# Side-chain swaps in a minibinder against glutathione transferase

The target was glutathione transferase from *Komagataella phaffii*.

Target sequence: MSTPKIVTSSPKIIVHWLNQSRANYIIWFLEELGLTYEVKVYERDKNMRAPEELKKIHPLGKSPVLEVDGEILAESGYMMSYLLKNYDKDYRLTPSSIALQNKVDYYLHYSEGSFHPPEVMLVVLNVTRKKLPFGIKFLGGKILDAIADNYALPEVVTHLNYLENNLEGQEYFCGDKLSAADIILSFPLRNSLKLLRNPERERKNYPNVLAWLDRISKREGYKKAQEMDKEHPAKF

Starting binder: DDDDDDDEFDEFSDILEWIATTFFGDDFSFEDLIAVFTDNPDEFDDKLDAFLGNPDYIQQLMQQIARIVFGGDYYDDLI

Co-folded model of the target and the binder:
Amino acid sequence: MSTPKIVTSSPKIIVHWLNQSRANYIIWFLEELGLTYEVKVYERDKNMRAPEELKKIHPLGKSPVLEVDGEILAESGYMMSYLLKNYDKDYRLTPSSIALQNKVDYYLHYSEGSFHPPEVMLVVLNVTRKKLPFGIKFLGGKILDAIADNYALPEVVTHLNYLENNLEGQEYFCGDKLSAADIILSFPLRNSLKLLRNPERERKNYPNVLAWLDRISKREGYKKAQEMDKEHPAKF
Amino acid sequence: DDDDDDDEFDEFSDILEWIATTFFGDDFSFEDLIAVFTDNPDEFDDKLDAFLGNPDYIQQLMQQIARIVFGGDYYDDLI
């Protein structure tokens, strides 16, 4: 084997992009860094599952997956840290202080490890409720609603309150500049608000999050990521 | 179509049978669970609350539901 490859200033990036997934914010992240990339599109089937072809890229088969000069990267937090360390030489998303960099690292772990799991539970419960056969719809619905009301919703609401408070007095999660923390939180925060029992009423409890969403939605990279989602709508 | 509905009903009834024996005891069947739900809703609610107090049961249930509804063993593949 040859010596380790020298990191180039203009890497070849391929995004293995799954529709209706966290891959949305990887597009936004790459746009903010000003990096050039290709997109390979994978679409969820009618059961919302990723195609088996994605498992050929990485054995865990979960989106997003990146290729950077042939190196396969998985795990959203890791790939963001990797790209910041190796390719954010202009410090577009890297805060100037170690304290703020540590806070970005915290949110990269928090988003995937703490916030995302109860959100997924709500998605499963909501889709299952819609699919219940007529003969067990009332009994099954009672059980699913009890799980949502006693486990998933209280936990999501706890996280929403936490993030709402963390934004008090500042424009972004790590201060007055956009960072990877905002990008990795964008997908689960946007989606969690839609999963509340009465979303239009309840989202009003989170004015800092709403102001933050309005602020980030104006960024060109965010808009490009959203346009890609619109081009590949859910089949389910 | 009718075959898809019948398959999902059978799989959901198997889950409800597991719930019946787990929540209410080895003597309870799916039909007994329906009967309690219909005829004695306060008892049903008490038993359901007891079940919800066990996170391992909730995790097992969510994995079973995800398998049936989304066609796989990987609950966390959905997002």

All structures and binding outcomes here were predicted by computer, not measured.

## Round 1: E8L, D76R, L78V

E8L, D76R and L78V were predicted to help binding. In the binder's tail, Asp76 had only grazed target Lys62, whereas Arg76 lay against target Val120 and made a backbone hydrogen bond to His116. Binder Asp77 gained a salt bridge with Lys62, so the tail may have settled better. Val78 kept the old leucine's contacts, and position 8 stayed marginal. This variant became the parent sequence.

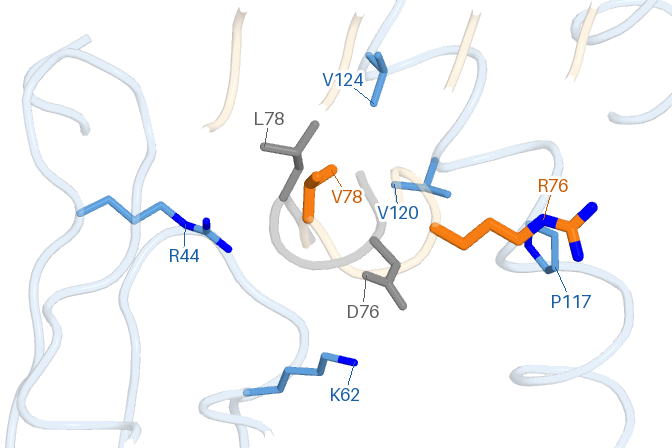
L78V and D76R (old side chains gray, new orange) beside target Arg44, Lys62, Pro117, Val120 and Val124 (blue). Each close-up shows one of several predicted models, with close polar atoms joined by dashes; the discussion ignores those that don't recur across predictions.

## Round 2: F12Y, L48E, L52Q

With F12Y, L48E and L52Q, predicted binding went sharply downward. Binder Phe12 had nestled among target Thr128, Leu132, Pro133 and Ile136, and both helix 3 leucines had covered target Ala146. Polar groups plausibly suited these largely nonpolar surfaces poorly, but the variant could not be placed reliably. It was dropped.

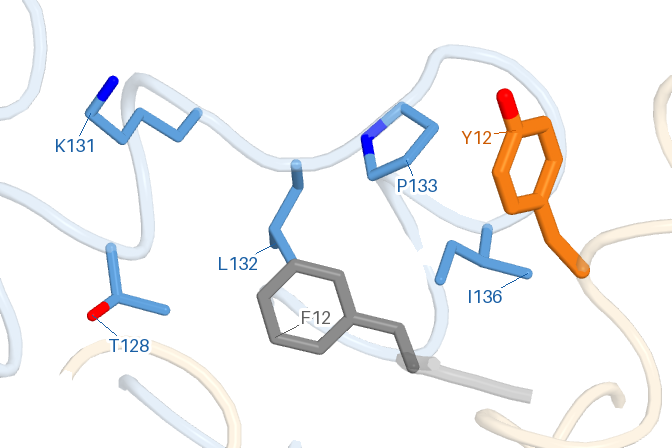
F12Y, overlaid on the earlier design's pose, with target Thr128, Leu132, Pro133 and Ile136.

## Round 3: D7A, F12L, D32E, V36K

The computed verdict on D7A, F12L, D32E and V36K was strongly destabilizing for binding. Of the binder residues replaced, only Phe12 had steadily touched the target. No dependable pose emerged to explain the loss, and the parent sequence stood.

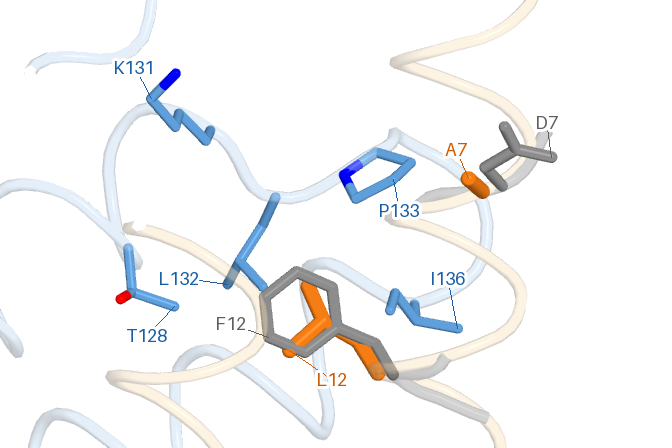
F12L and D7A, with target Thr128, Leu132, Pro133 and Ile136.

## Round 4: I34M, Q63N

I34M and Q63N seemed to help binding in the model. On binder helix 2, Ile34 had scarcely reached target Leu139, while the longer, flexible Met34 rested against it. Position 63 made no steady contact either way, making methionine the likelier contributor, though it was not tested alone. Both swaps were kept.

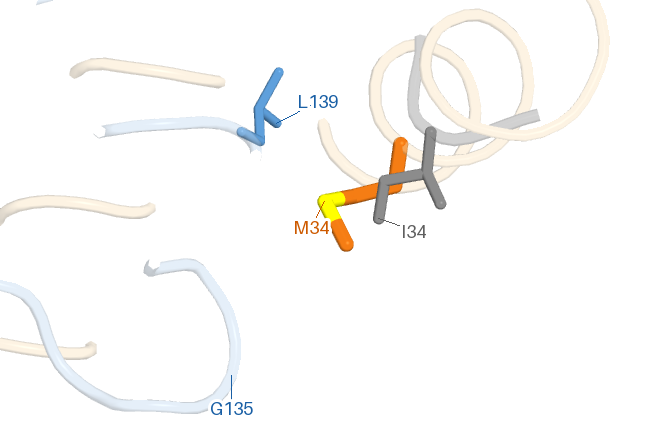
I34M beside target Gly135 and Leu139.

## Round 5: F24Y, L52T, I79L

For F24Y, L52T and I79L, the predicted direction of binding was upward. On binder helix 3, Thr52 still touched target Ala146 and Ile147, and traded a backbone hydrogen bond to Tyr151 for a hydrogen bond to Asn150. Threonine's methyl and hydroxyl may suit this mixed surface. Binder Leu79 kept the isoleucine's contacts, and Tyr24 stayed off the interface. All three entered the parent sequence.

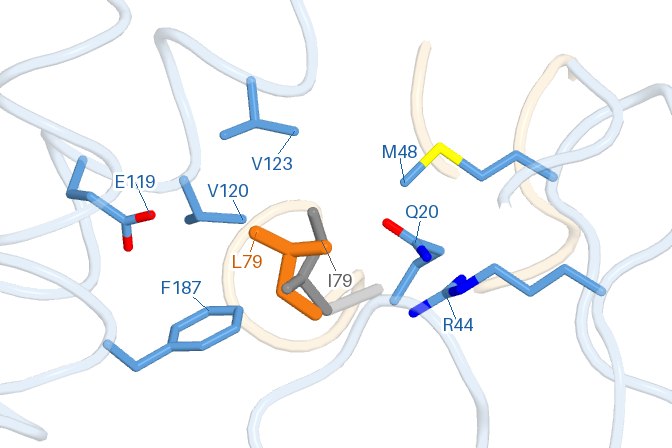
I79L with target Arg44, Val120, Val123 and Phe187.

## Round 6: M62F, V69Q, L79W

M62F, V69Q and L79W were modelled as strongly destabilizing for binding. Binder Phe62 retained the methionine's partners, but Gln69 lost a backbone hydrogen bond to target Arg49 and close contact with Lys131. Binder Trp79 reached additional residues while its backbone bond moved from target Arg22 to Arg44. The extra bulk may have shifted the binder, whose distant Thr52 also lost its bond to target Asn150. The swaps were discarded.

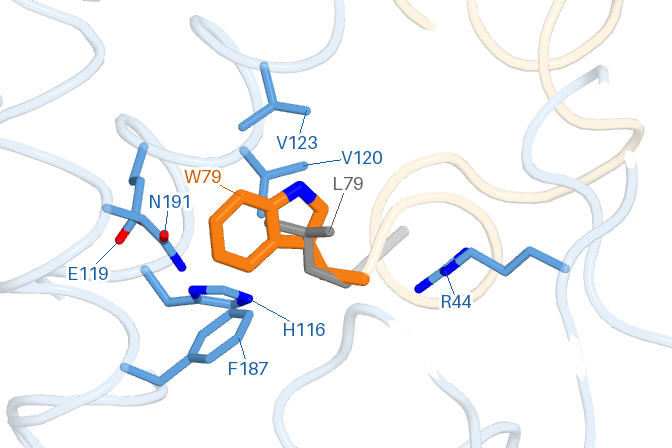
L79W among target Arg44, His116, Val120, Val123, Phe187 and Asn191.

## Round 7: L16D, Y75T

L16D and Y75T were predicted to hurt binding badly. Binder Leu16, on helix 1, had pressed against target Ile136 and Leu139, which aspartate only brushed. In the tail, threonine gave up Tyr75's hold on target Pro117, Val120 and Met121. Both swaps probably cost hydrophobic burial, and neither was kept.

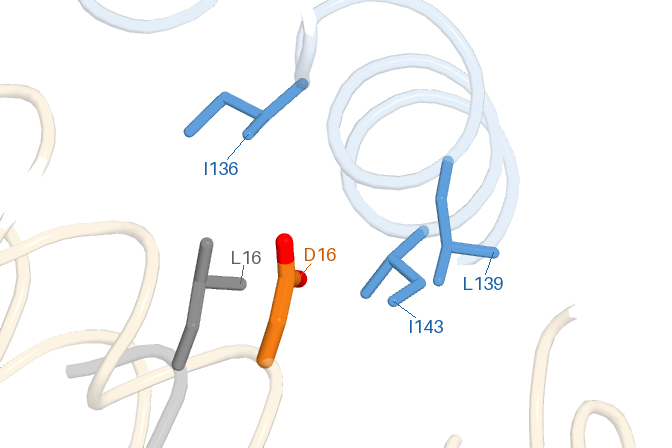
L16D facing target Ile136, Leu139 and Ile143.

## Round 8: F12L, F28L

F12L and F28L moved predicted binding in neither direction. Binder Leu12 held only target Pro133, losing Thr128, Leu132 and Ile136, while loop position 28 stayed out of contact. The full reach of Phe12 was apparently dispensable here. The parent sequence was unchanged.

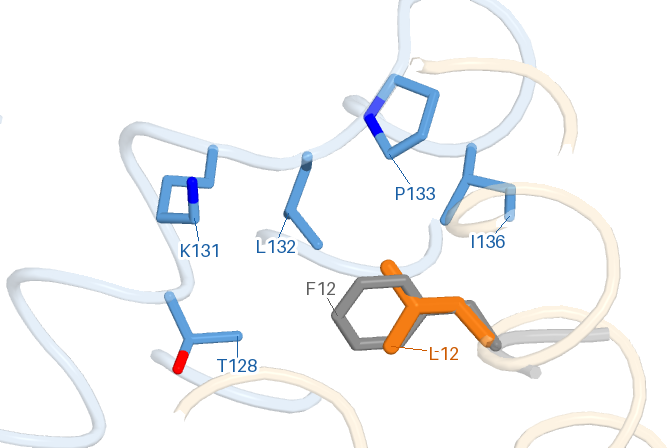
F12L near target Thr128, Leu132, Pro133 and Ile136.

## Round 9: D7A, L33F, Y57L, Q59N

The computed verdict on D7A, L33F, Y57L and Q59N was stabilizing for binding. On binder helix 2, Phe33 settled onto target Leu139, which leucine had only skimmed. Binder Asn59 grazed target Met121, and positions 7 and 57 had no steady partner. Fuller coverage of Leu139 was a plausible cause, although no swap was isolated. All four were carried forward.

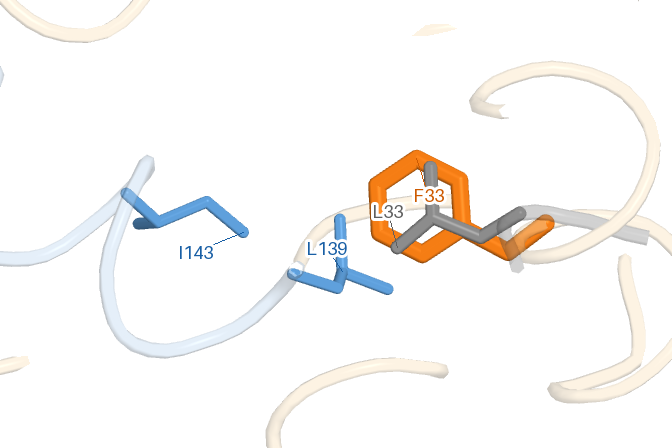
L33F beside target Leu139 and Ile143.

## Round 10: D10A, Q64M, R67K

D10A, Q64M and R67K seemed binding-neutral in the model. None of these positions on binder helices 1 and 4 steadily met the target before or after. The parent sequence was retained.

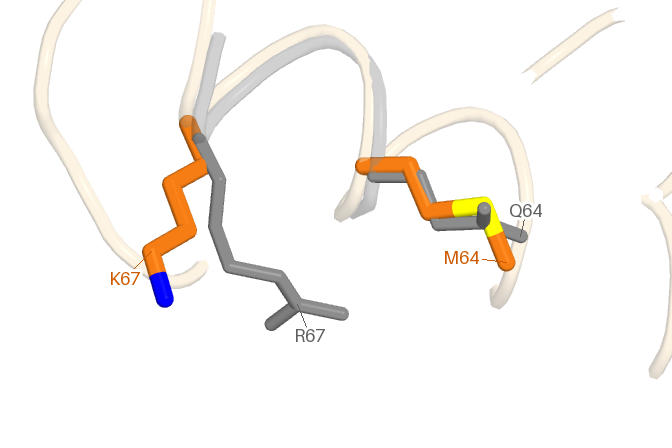
R67K and Q64M, with no target residue near enough to draw.

## Round 11: L8D, P55A, I68M

With L8D, P55A and I68M, predicted binding stayed about level. Binder Asp8 lost the leucine's contact with target Lys131, but Ala55 still met target Tyr151. Binder Met68 kept the bond to target Arg49, consistent with that bond using the backbone. The swaps were not adopted.

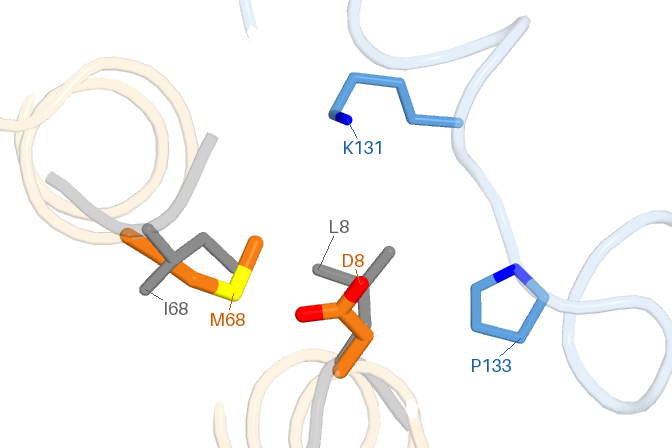
L8D and I68M, with target Lys131 and Pro133.

## Round 12: F12L, M34E, T52L, R76K

F12L, M34E, T52L and R76K were modelled as destabilizing for binding. Binder Glu34 only skimmed target Leu139, Leu52 lost the hydrogen bond to target Asn150, and Leu12 again held only target Pro133. Binder Lys76 preserved the arginine's contacts. Since F12L had been tolerated in round 8, the charge near Leu139 and the lost bond were likelier causes. The parent sequence stood.

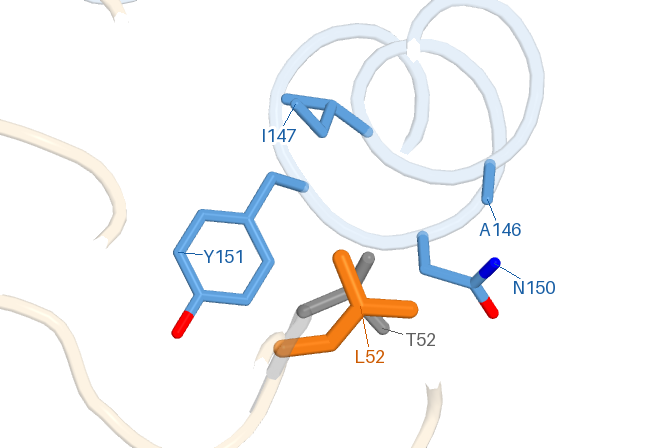
T52L with target Ala146, Ile147, Asn150 and Tyr151.

## Round 13: L8D, F9V, Y75I

L8D, F9V and Y75I were predicted to hurt binding. Binder Asp8 left the interface, and the smaller Val9 kept target Pro133 but lost Gly135 and Ile136. Binder Ile75 exchanged target Pro117 and Val120 for Val124, while its neighbor Arg76 lost the bond to target His116. Broad rings may cover these patches better than branched side chains. The variant was dropped.

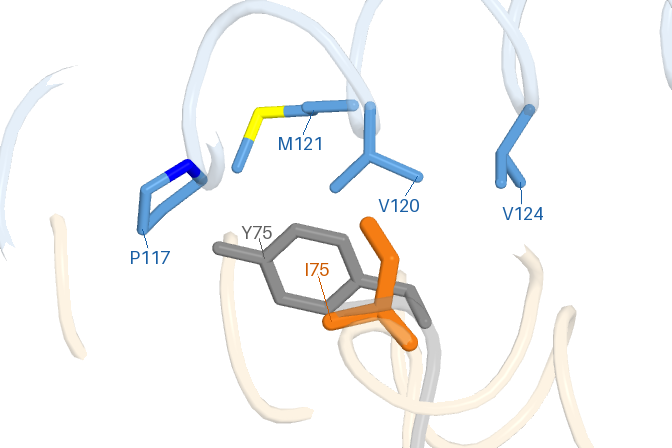
Y75I beside target Pro117, Val120, Met121 and Val124.

## Round 14: F37Y, P55R, D77A

For F37Y, P55R and D77A, the predicted direction of binding was downward. Binder Tyr37 lost contact with target Phe138, Arg55 replaced packing against target Tyr151 with a hydrogen bond, and Ala77 removed the salt bridge to target Lys62. Any of these could have mattered, and none was kept.

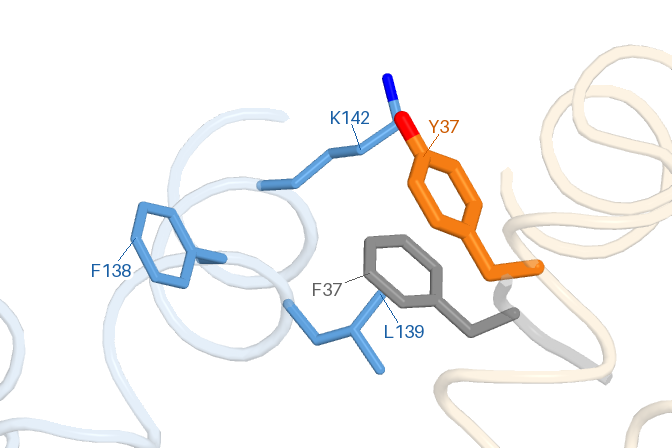
F37Y with target Phe138, Leu139 and Lys142.

## Round 15: F9Y, F12L, F30L, Y74D

The computed verdict on F9Y, F12L, F30L and Y74D was neutral for binding. Binder Tyr9 preserved the ring's contacts with target Pro133, Gly135 and Ile136. Binder Leu12 also reached Ile136, perhaps offsetting Leu30's looser hold on it, and position 74 had no steady partner. The parent sequence remained.

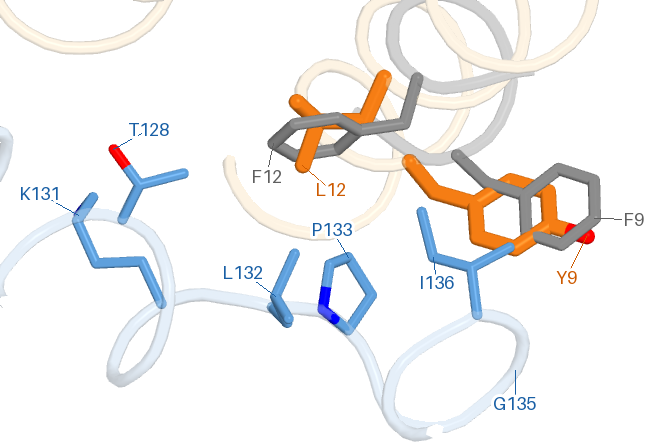
F12L and F9Y near target Leu132, Pro133, Gly135 and Ile136.

## Round 16: F12W, F37H, M62R, V69L

F12W, F37H, M62R and V69L were predicted to hurt binding severely. Binder Arg62 abandoned target Met121, Val124 and Leu125, a greasy patch probably ill suited to a charge. Trp12 held only target Thr128, His37 held only target Leu139, and Leu69 lost the backbone bond to target Arg49. With losses so widespread, no single swap could be blamed, and all were discarded.

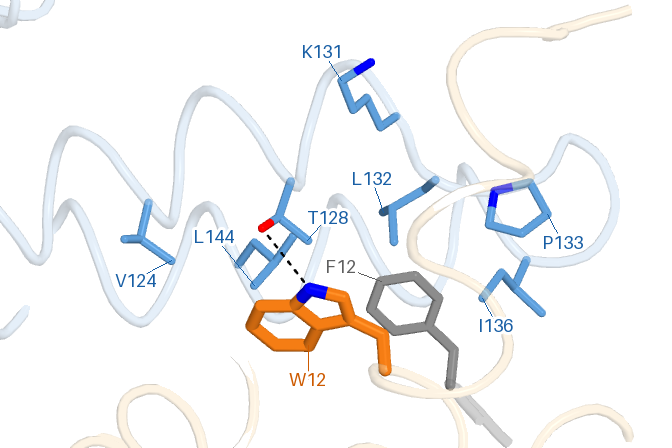
F12W with target Thr128, Leu132, Pro133 and Ile136.

## Round 17: L61A, R67K

L61A and R67K left predicted binding about level. On binder helix 4, Ala61 no longer reached target Ile147, but neighboring Met62 picked up that contact, possibly compensating. Position 67 stayed off the interface. Neither swap was adopted.

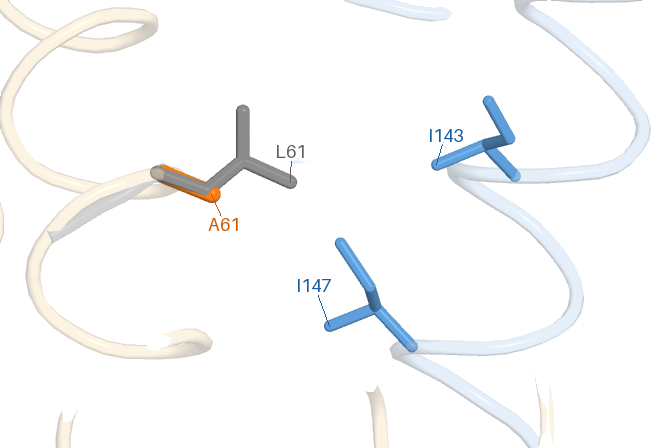
L61A near target Ile143 and Ile147.

## Round 18: F28L, L61A

F28L and L61A were modelled as neutral for binding. Binder position 28 again had no steady partner, and Ala61 again lost target Ile147. Met62 did not step in this time, suggesting that Leu61's contact mattered little. The parent sequence stood.

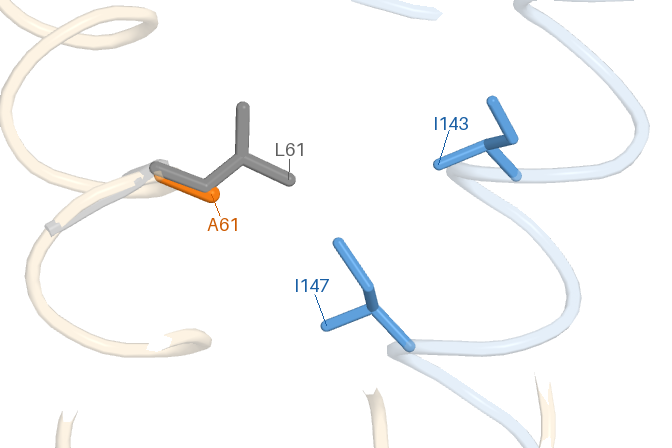
L61A with target Ile143 and Ile147.

## The resulting design

The best design came from round 9 and also carried the swaps of rounds 1, 4 and 5. It was predicted to bind far better than the starting binder, with a confidently modelled interface.

Final binder: DDDDDDALFDEFSDILEWIATTFYGDDFSFEDFMAVFTDNPDEFDDKLDAFTGNPDLINQLMNQIARIVFGGDYYRDVL

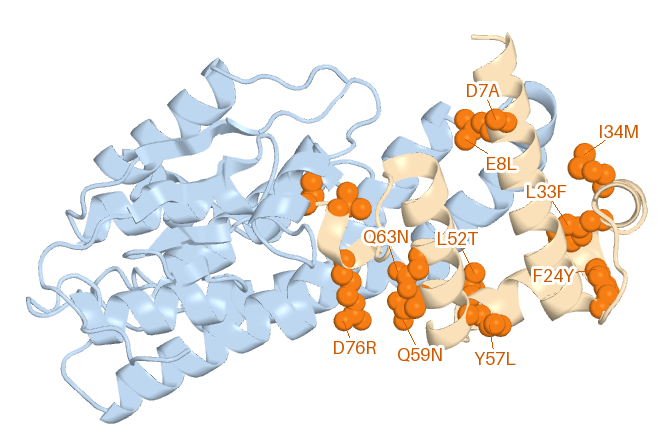
The final complex, with the target pale blue, the binder pale orange and side chains that differ from the start as orange spheres.

## What this target wanted from a binder

The predictions favored broad hydrophobic coverage of the target's helices. Binder Leu16, Phe33, Met34, Phe37 and Phe44 surrounded target Leu139, and two of the improved variants added contact there. Binder Met62 covered target Met121, Val124 and Leu125. Aromatic rings appeared to suit binder positions 9 and 75, whereas position 12 sometimes accepted leucine and position 61 tolerated alanine.

At the binder's tip, an aliphatic residue at 79 fitted against target Val120, Val123 and Phe187. The favored design also paired polar side chains with specific partners: binder Asp45 with target Lys142, Thr52 with target Asn150, and Asp77 with target Lys62. Backbone hydrogen bonds tied helix 4 and the tail to target Arg22, Arg44, Arg49 and His116.

The predictions disfavored variants that put charge at binder positions 16, 34, 48 or 62, tryptophan at 12 or 79, a more polar ring at 37, or a smaller side chain at 75. Because every round combined swaps, these preferences remained inferences.